Scientist: The target is a DUF3224 domain-containing protein from Pseudomonadota.
Target sequence: MSDKKPLVATGEFLVTLSAPEAVLHEGAPTSGRHTLSKTYQGGLQGRASGEMLSAGQPQNGQASYVAIESFTGSLGGQTGGFSLAHFGEMDNGSEILKVNIVPGSGDGELTGIRGHLQIRRDAGKHFYTLTYWII
Starting binder: SRNTPEEAREIAEELAREIRERLGEDEVEYEIPLASGGYKELIVDRKGVKDMPYEKLLYLLMLAVLFADRI

Co-folded model of the target and the binder:
Amino acid sequence: MSDKKPLVATGEFLVTLSAPEAVLHEGAPTSGRHTLSKTYQGGLQGRASGEMLSAGQPQNGQASYVAIESFTGSLGGQTGGFSLAHFGEMDNGSEILKVNIVPGSGDGELTGIRGHLQIRRDAGKHFYTLTYWII
Amino acid sequence: SRNTPEEAREIAEELAREIRERLGEDEVEYEIPLASGGYKELIVDRKGVKDMPYEKLLYLLMLAVLFADRI
């Protein structure tokens, strides 16, 4: 690897969540499950599908979610796929959101991809910035 | 910006009412309004939720509403 600069892709996405499903745990709090479907446009062009699990006390602003989504399509003219792992959390106004490329998940021309994704909302639209490199 | 817990509850209550009033078995598209404006799409297969207790449905919808801006 002689190239140390990360590459950057930007664009928009649309996301659809499925019907909620309760995940029951004997003697423990119920978790929520949703499937998700995304369409990415811009530097990423393609579709993703995945799963979200969540739990907490949402009435009090205390909750976390995790998700895995898997993308297929193109990135900067390279065809292939990869997965993203999400961790999101709210606790009385504190917020965490991490979205990372799952190491080893790249395939096709994206084999070896690493990186992370930031999500920004503006005027009702979802924008992303993918910072990535290929090893 | 994001929905407050109170706003998330109000949104989830409206979604729950709409879902429970749905006729038929087809998937139905609902909108989760976002504090920043706009909405995020929620598709509900009524078969999966028709026998779900209201409080459980409300809880799950509140989780979805709280995280709608992030996912």
Structures and outcomes alike are computed, not measured: each effect we discuss rests on an interface score from a structure prediction model.

Scientist: Take L63K with F67L, both in the binder's helix 2. L63 touches the target's S54, A55 and P58; F67 sits against its A63, S64, Y65 and M90. Where does this design stand relative to the parent, the best design so far?

Colleague: Behind the parent, by prediction, so the parent stays as it is. The model places neither new side chain reliably, so there are no new contacts to read. A likely factor is K63, which puts a charge where a greasy side chain was, but the pair can't be separated.

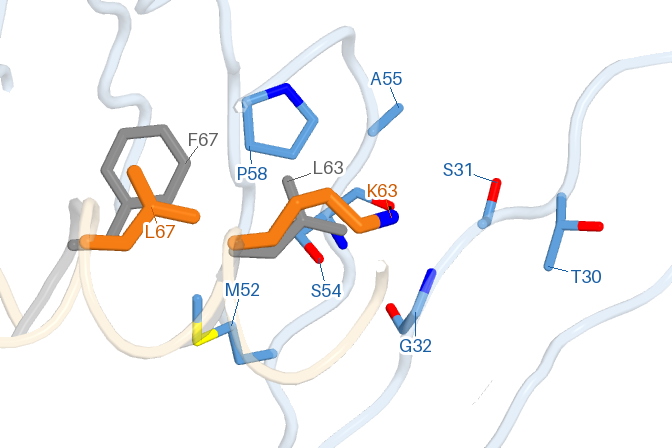
Close-up of L63K and F67L, old side chains gray, new ones orange and target residues blue, including S54, A55 and P58. The close-ups each come from a single predicted structure, whose polar contacts are dashed; the discussion ignores those that don't recur across predictions.

Scientist: Imagine a binder that differs from the parent only by E41Q and L61P. E41, in strand 2, hydrogen-bonds to the target's T16 and pairs backbone to backbone with its L17. L61, in helix 2, rests on the target's P20. How would affinity compare?

Colleague: Much lower than the parent's, as predicted, and neither substitution is kept. Again the new residues have no dependable placement. Proline tends to disrupt helices, so L61P is a plausible culprit, though E41Q came with it.

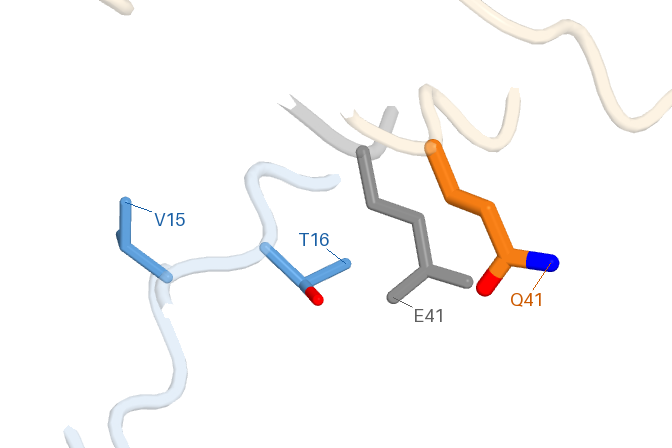
Close-up of E41Q with target residues V15 and T16.

Scientist: What is the consequence of L34D plus D69L for target engagement? L34, in strand 1, touches the target's R121, and D69, in the loop after helix 2, forms a salt bridge with that same arginine.

Colleague: Probably no real change in engagement, and the parent stands. D34 now makes the salt bridge to R121, while L69 still touches R121 and its backbone hydrogen-bonds to the target's H126. The negative charge has in effect moved from one position to the other, which may be why little changes.

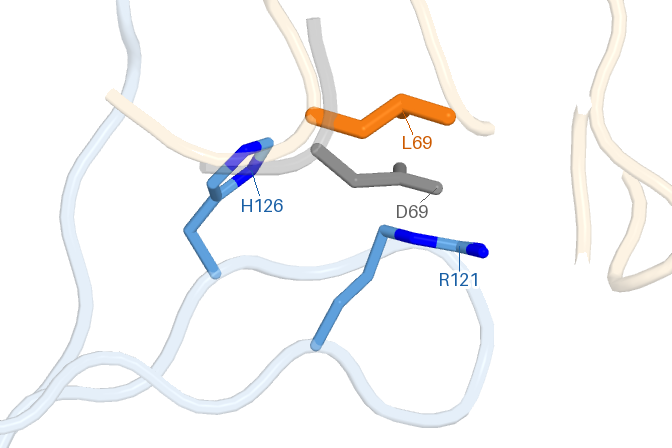
Close-up of D69L with target residues R121 and H126.

Scientist: What happens to affinity when K40R, E41Y and I71E go in together? K40, in strand 2, touches the target's V15 and H126 and hydrogen-bonds to H126. E41 has its T16 and L17 contacts. I71, in the C-terminal loop, nestles against the target's L36, M52 and Y65, and its backbone hydrogen-bonds to K38.

Colleague: Predicted affinity falls sharply, and the parent is unchanged. None of the three new residues is placed with confidence. I71E would set a charge among largely nonpolar neighbors, a likely penalty, but three changes at once leave the blame shared.

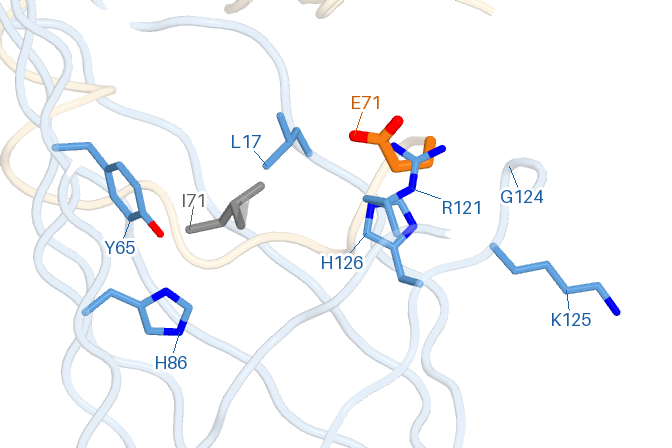
Close-up of I71E laid onto the earlier design's pose, with target residues including L17, Y65, R121 and H126.

Scientist: Where does D45Y with Y59F stand? D45, in strand 2, only grazes the target's A19. Y59, in helix 2, touches T30 and P58, and its side chain hydrogen-bonds to the backbone of T30 and G56.

Colleague: Level with the parent, by prediction, so nothing carries forward. Y45 now lies against the target's A19 and P20. F59 keeps T30 and P58 but, without the hydroxyl, loses both hydrogen bonds. The gain at 45 may offset the loss at 59.

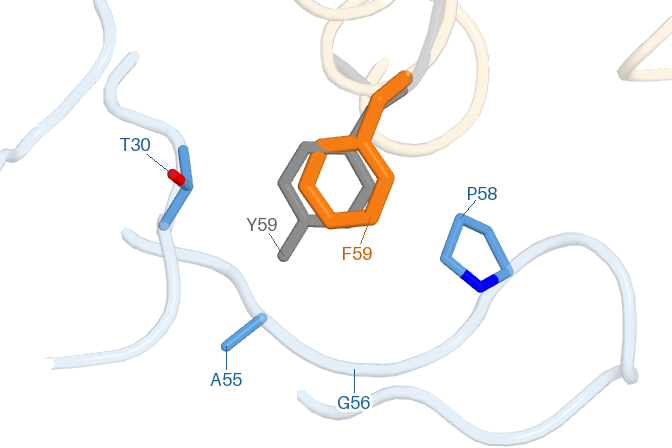
Close-up of Y59F with target residues T30, A55, G56 and P58.

Scientist: Now K56Q and A64K, both in helix 2. K56 has only marginal contact with the target's A22 and L24, and A64 touches its H34. How would this version's affinity compare with the parent's?

Colleague: Roughly the same, the model suggests, and the parent remains. Q56 stays marginal. K64 reaches further, touching L17 and H34 and hydrogen-bonding to the backbone of the target's L17 and S18. Elsewhere, though, E41's backbone pairing with L17 disappears, which may cancel the benefit.

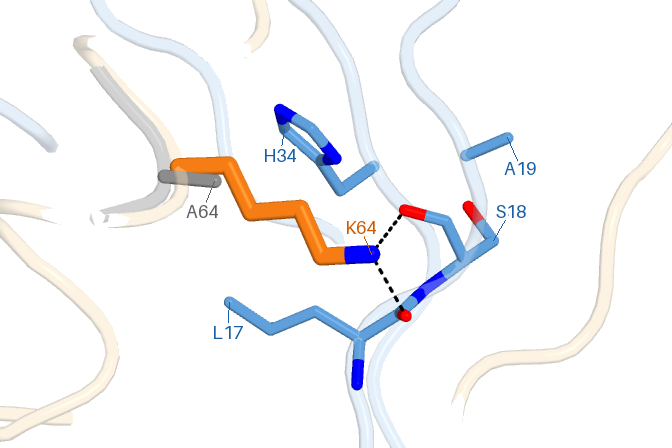
Close-up of A64K with target residues L17, S18, A19 and H34.

Scientist: Consider G38H, L63F and I71D. G38, in strand 2, is at the edge of the target's G124; L63 and I71 have the contacts already described. What would this do to engagement?

Colleague: Probably weaken it, so the parent holds. The new residues have no trustworthy pose. I71D, like I71E, brings a negative charge to a mostly nonpolar site, which is a reasonable suspect, but nothing here isolates it from G38H or L63F.

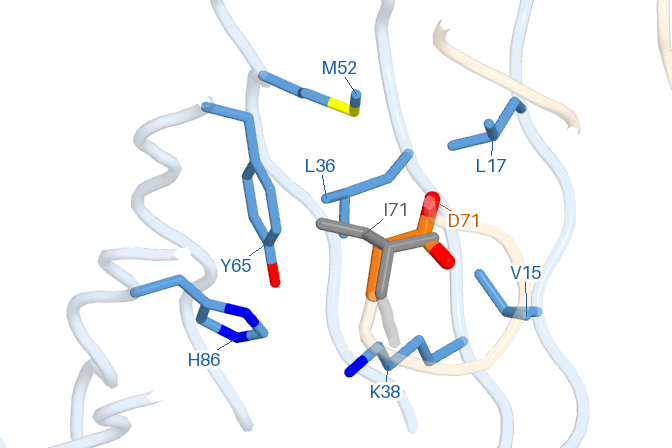
Close-up of I71D with target residues including L36, K38, M52 and Y65.

Scientist: What happens to affinity with R2K and I71L? R2, in the N-terminal loop, forms a salt bridge with the target's E95.

Colleague: Predicted affinity holds steady, and the parent is retained. K2 keeps the salt bridge, though it sits near the target's R121, a like charge. L71 touches L17, M52 and Y65, and its backbone still bonds to K38. Both swaps preserve the character of the original residue, which fits the flat result.

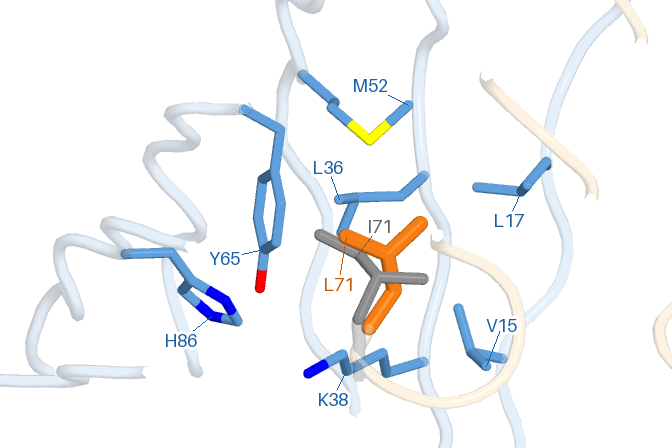
Close-up of I71L with target residues including L17, L36, M52 and Y65.

Scientist: Next, R2S, I43P and F67L. I43, in strand 2, touches the target's T16 and pairs through its backbone with L17 and A19. R2 and F67 are as before. Where does this design stand?

Colleague: About level with the parent, by prediction, so the parent stays. S2 gives up the salt bridge, P43 loses the backbone pairing, and L67 touches M52, A63 and Y65. With that much lost, the contacts don't explain why the ranking holds.

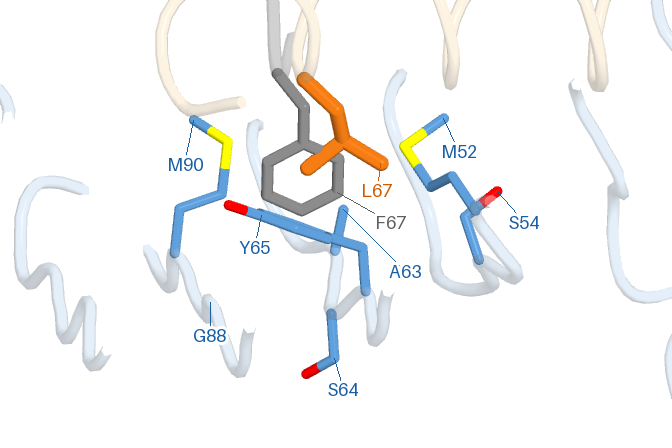
Close-up of F67L with target residues including M52, A63, Y65 and M90.

Scientist: Imagine the parent with only E41P and L63F. E41 still has its T16 and L17 contacts, and L63 its S54, A55 and P58. How does affinity compare?

Colleague: Higher than the parent's, as predicted, so both substitutions carry forward into a new parent. P41 loses the hydrogen bond to T16 but still touches it and keeps the backbone pairing with L17. F63 adds the target's G56 and A63 to the leucine's contacts. The larger aromatic surface probably helps, though P41 arrived with it.

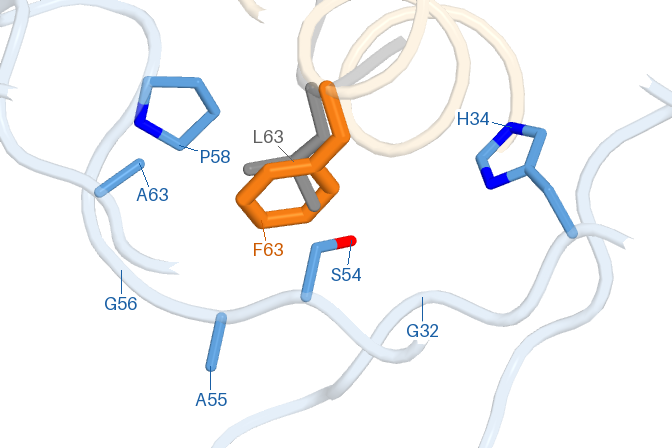
Close-up of L63F with target residues including S54, A55, G56, P58 and A63.

Scientist: On that parent, what do K40V, A64L and D69E do to engagement? K40 touches the target's V15 and hydrogen-bonds to H126, A64 touches H34, and D69 holds its salt bridge with R121.

Colleague: Probably strengthen it, and all three join the parent. V40 touches V15 and L17, and L64 reaches L17 as well as H34. E69 keeps the salt bridge, and its backbone hydrogen-bonds to R121 and H126. More nonpolar contact with L17 is a plausible reason, but the three aren't separated.

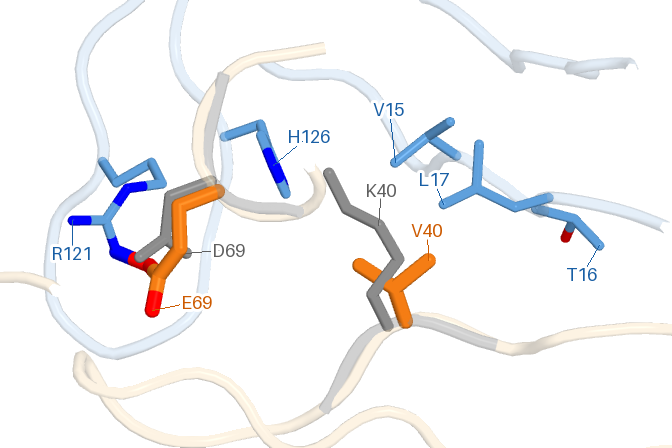
Close-up of D69E and K40V with target residues V15, T16, L17, R121 and H126.

Scientist: What happens to affinity when V40S and F63K are introduced? V40 touches the target's V15 and L17; F63 covers S54, A55, G56, P58 and A63.

Colleague: Predicted affinity falls steeply, and the parent keeps V40 and F63. S40 retains only slight contact with V15. K63 hydrogen-bonds to S54 and still touches S54, A55 and P58, but loses G56 and A63. Both changes swap nonpolar surface for polar groups, a likely cost, and their shares are unknown.

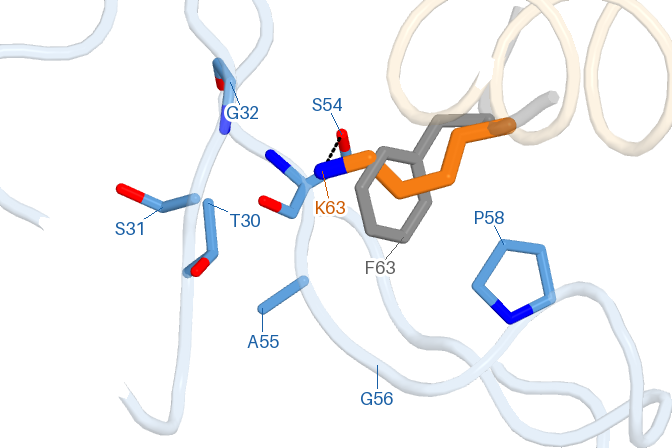
Close-up of F63K with target residues including S54, A55, G56 and P58.

Scientist: Where does K56M with L58V stand? Both are in helix 2: K56 now touches the target's A22, while L58 makes no lasting contact with the target.

Colleague: Ahead of the parent, by prediction, so both are carried forward. M56 touches T30 instead of A22, V58 still has no partner on the target, and L64 gains M52. Those are small shifts, and they don't clearly account for the improvement.

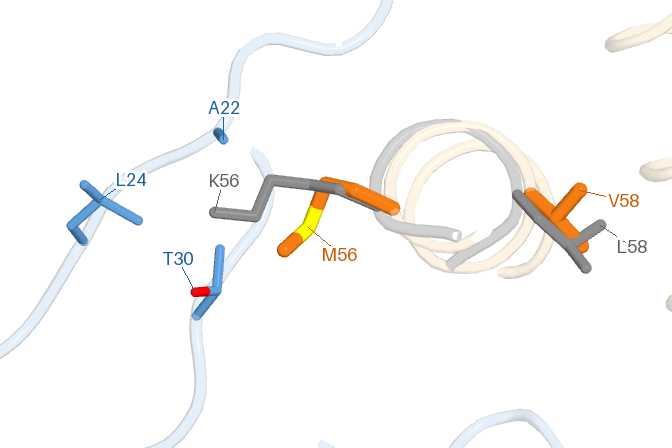
Close-up of K56M and L58V with target residues A22, L24 and T30.

Scientist: Suppose the only differences are R20F, in helix 1, and G48N, in a loop. Neither original residue contacts the target consistently. How would affinity compare?

Colleague: Comparable, the model predicts, so the parent doesn't change. F20 still finds nothing on the target, while N48 touches E21. Two contacts fade elsewhere, P5 with N60 and V44 with A19. Positions this peripheral would be expected to matter little.

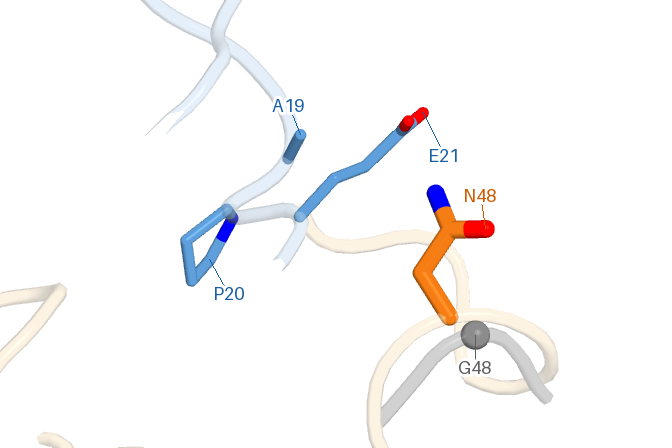
Close-up of G48N with target residues A19, P20 and E21.

Scientist: What about R2S, L64A and L66S for engagement? R2 pairs with the target's E95; L64 touches L17, H34 and M52; L66, also in helix 2, touches P58 and M90.

Colleague: Probably no change, and the parent stays. S2 hydrogen-bonds to E95, A64 keeps only H34, and S66 keeps only M90. Smaller side chains explain the lost contacts, but not why the ranking survives them.

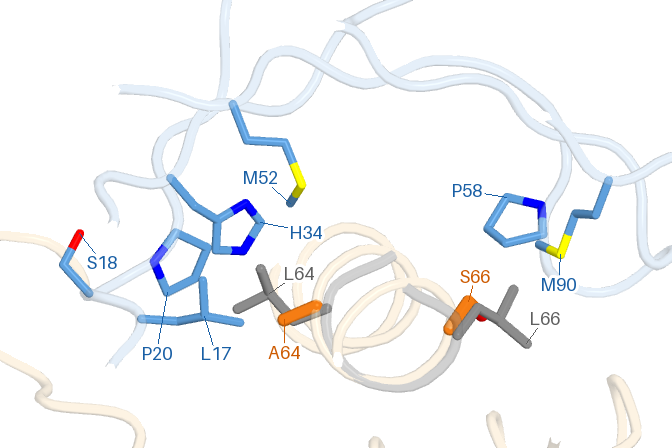
Close-up of L64A and L66S with target residues including L17, H34, M52, P58 and M90.

Scientist: What happens to affinity with G48N and K50E, two loop positions without a stable partner on the target?

Colleague: Predicted affinity holds steady; neither is adopted. N48 has just a fleeting contact with A19 and P20, and E50 has none. With so little contact before or after, a flat result is unsurprising.

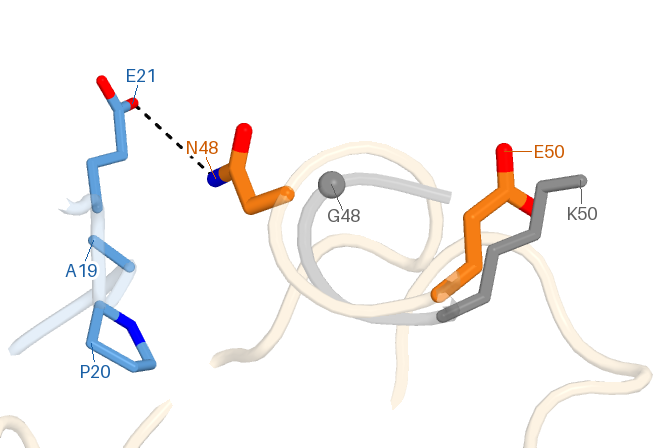
Close-up of G48N and K50E with target residues A19, P20 and E21.

Scientist: And N3Y, V40T and K50E? N3, in the N-terminal loop, and K50 don't engage the target, while V40 touches V15 and L17. Where does that design stand?

Colleague: Level with the parent, by prediction, so V40 stays. T40 keeps both V15 and L17, being close to valine in size. Y3 and E50 still reach nothing on the target.

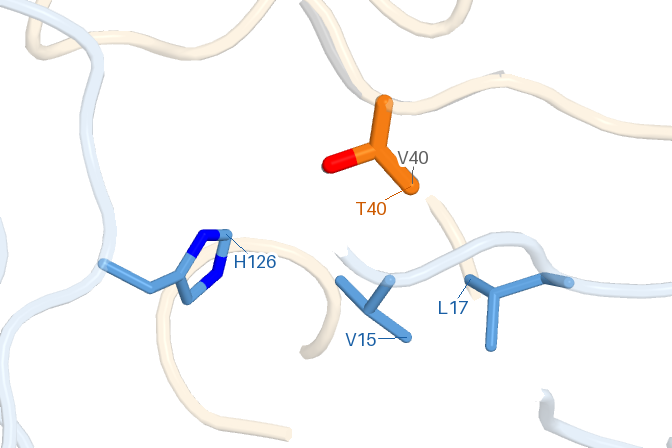
Close-up of V40T with target residues V15, L17 and H126.

Scientist: Imagine the parent with V40A and Y59F only. Y59 still touches T30 and P58 and hydrogen-bonds to the backbone of T30 and G56. How does affinity compare?

Colleague: Lower than the parent's, as predicted, so neither is kept. A40 is left with a faint touch on V15, and F59 keeps P58 but loses T30 and both hydrogen bonds. Lost nonpolar bulk at 40 and lost polarity at 59 could each contribute.

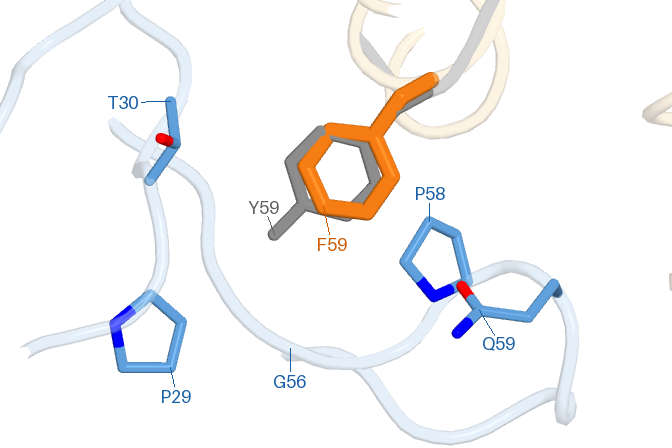
Close-up of Y59F with target residues P29, T30, G56, P58 and Q59.

Scientist: What would I32L and I71N do to engagement? I32, in strand 1, only skims the target's L17; I71 still sits against L36, M52 and Y65.

Colleague: Probably weaken it greatly, and the parent is unchanged. Neither new residue has a reliable pose. I71N puts a polar group beside nonpolar neighbors, the likelier problem, though I32L isn't ruled out.

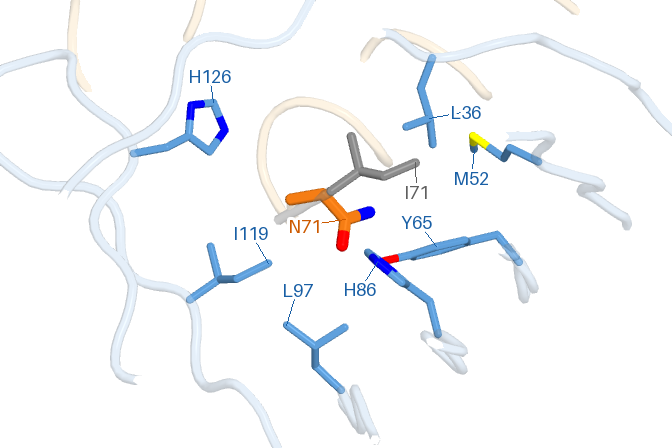
Close-up of I71N laid onto the earlier design's pose, with target residues including L36, M52, Y65 and I119.

Scientist: Which design finishes as the overall best?

Colleague: The parent that gained K56M and L58V. It also carries E41P, L63F, K40V, A64L and D69E, and is predicted to bind far better than the start.
Final binder: SRNTPEEAREIAEELAREIRERLGEDEVEYEIPLASGGYVPLIVDRKGVKDMPYEMLVYLLMFLVLFAERI

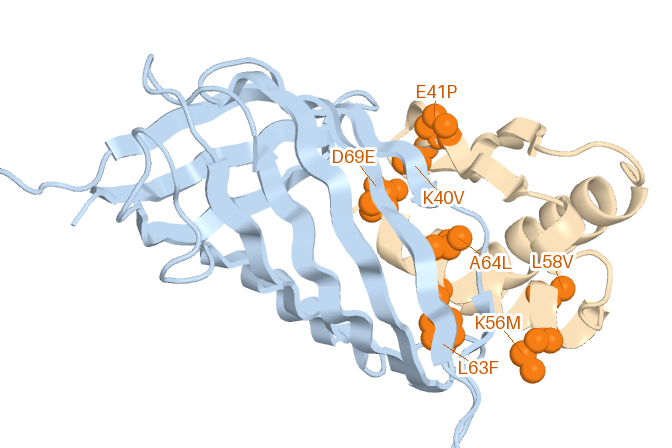
The whole final complex, target pale blue and binder pale orange, with side chains that differ from the start as orange spheres.

Scientist: So what does this target want from a binder?

Colleague: The predictions favor a nonpolar face on helix 2, with F63 over the target's S54, A55, G56, P58 and A63, and F67 beside A63, Y65 and M90. Lysine at 63 sits in two losing designs, each time with a partner. Leucine at 67 is tolerated in one combination. L64 adds contacts, yet alanine there ranks level in a mixed design, so its own value is uncertain.

Scientist: And the strand and the tail?

Colleague: At 40, valine or threonine keeps contact with V15 and L17; serine and alanine lose L17 and appear in weaker designs. P41 works while its backbone still pairs with L17. At 71, the predictions favor isoleucine or leucine against M52 and Y65. Aspartate, glutamate and asparagine all appear in losing designs, so polar groups there look best avoided, even though each had company.

Scientist: What about charge?

Colleague: An acid near R121 suits the target, with E69 in the final design, though D34 can apparently stand in. R2 pairs with E95, but lysine and serine rank level in mixed designs, so it looks negotiable. Y59 is worth keeping for its hydrogen bonds, with some doubt, since phenylalanine ranks level once and lower once. Positions 48 and 50 seem to offer little either way.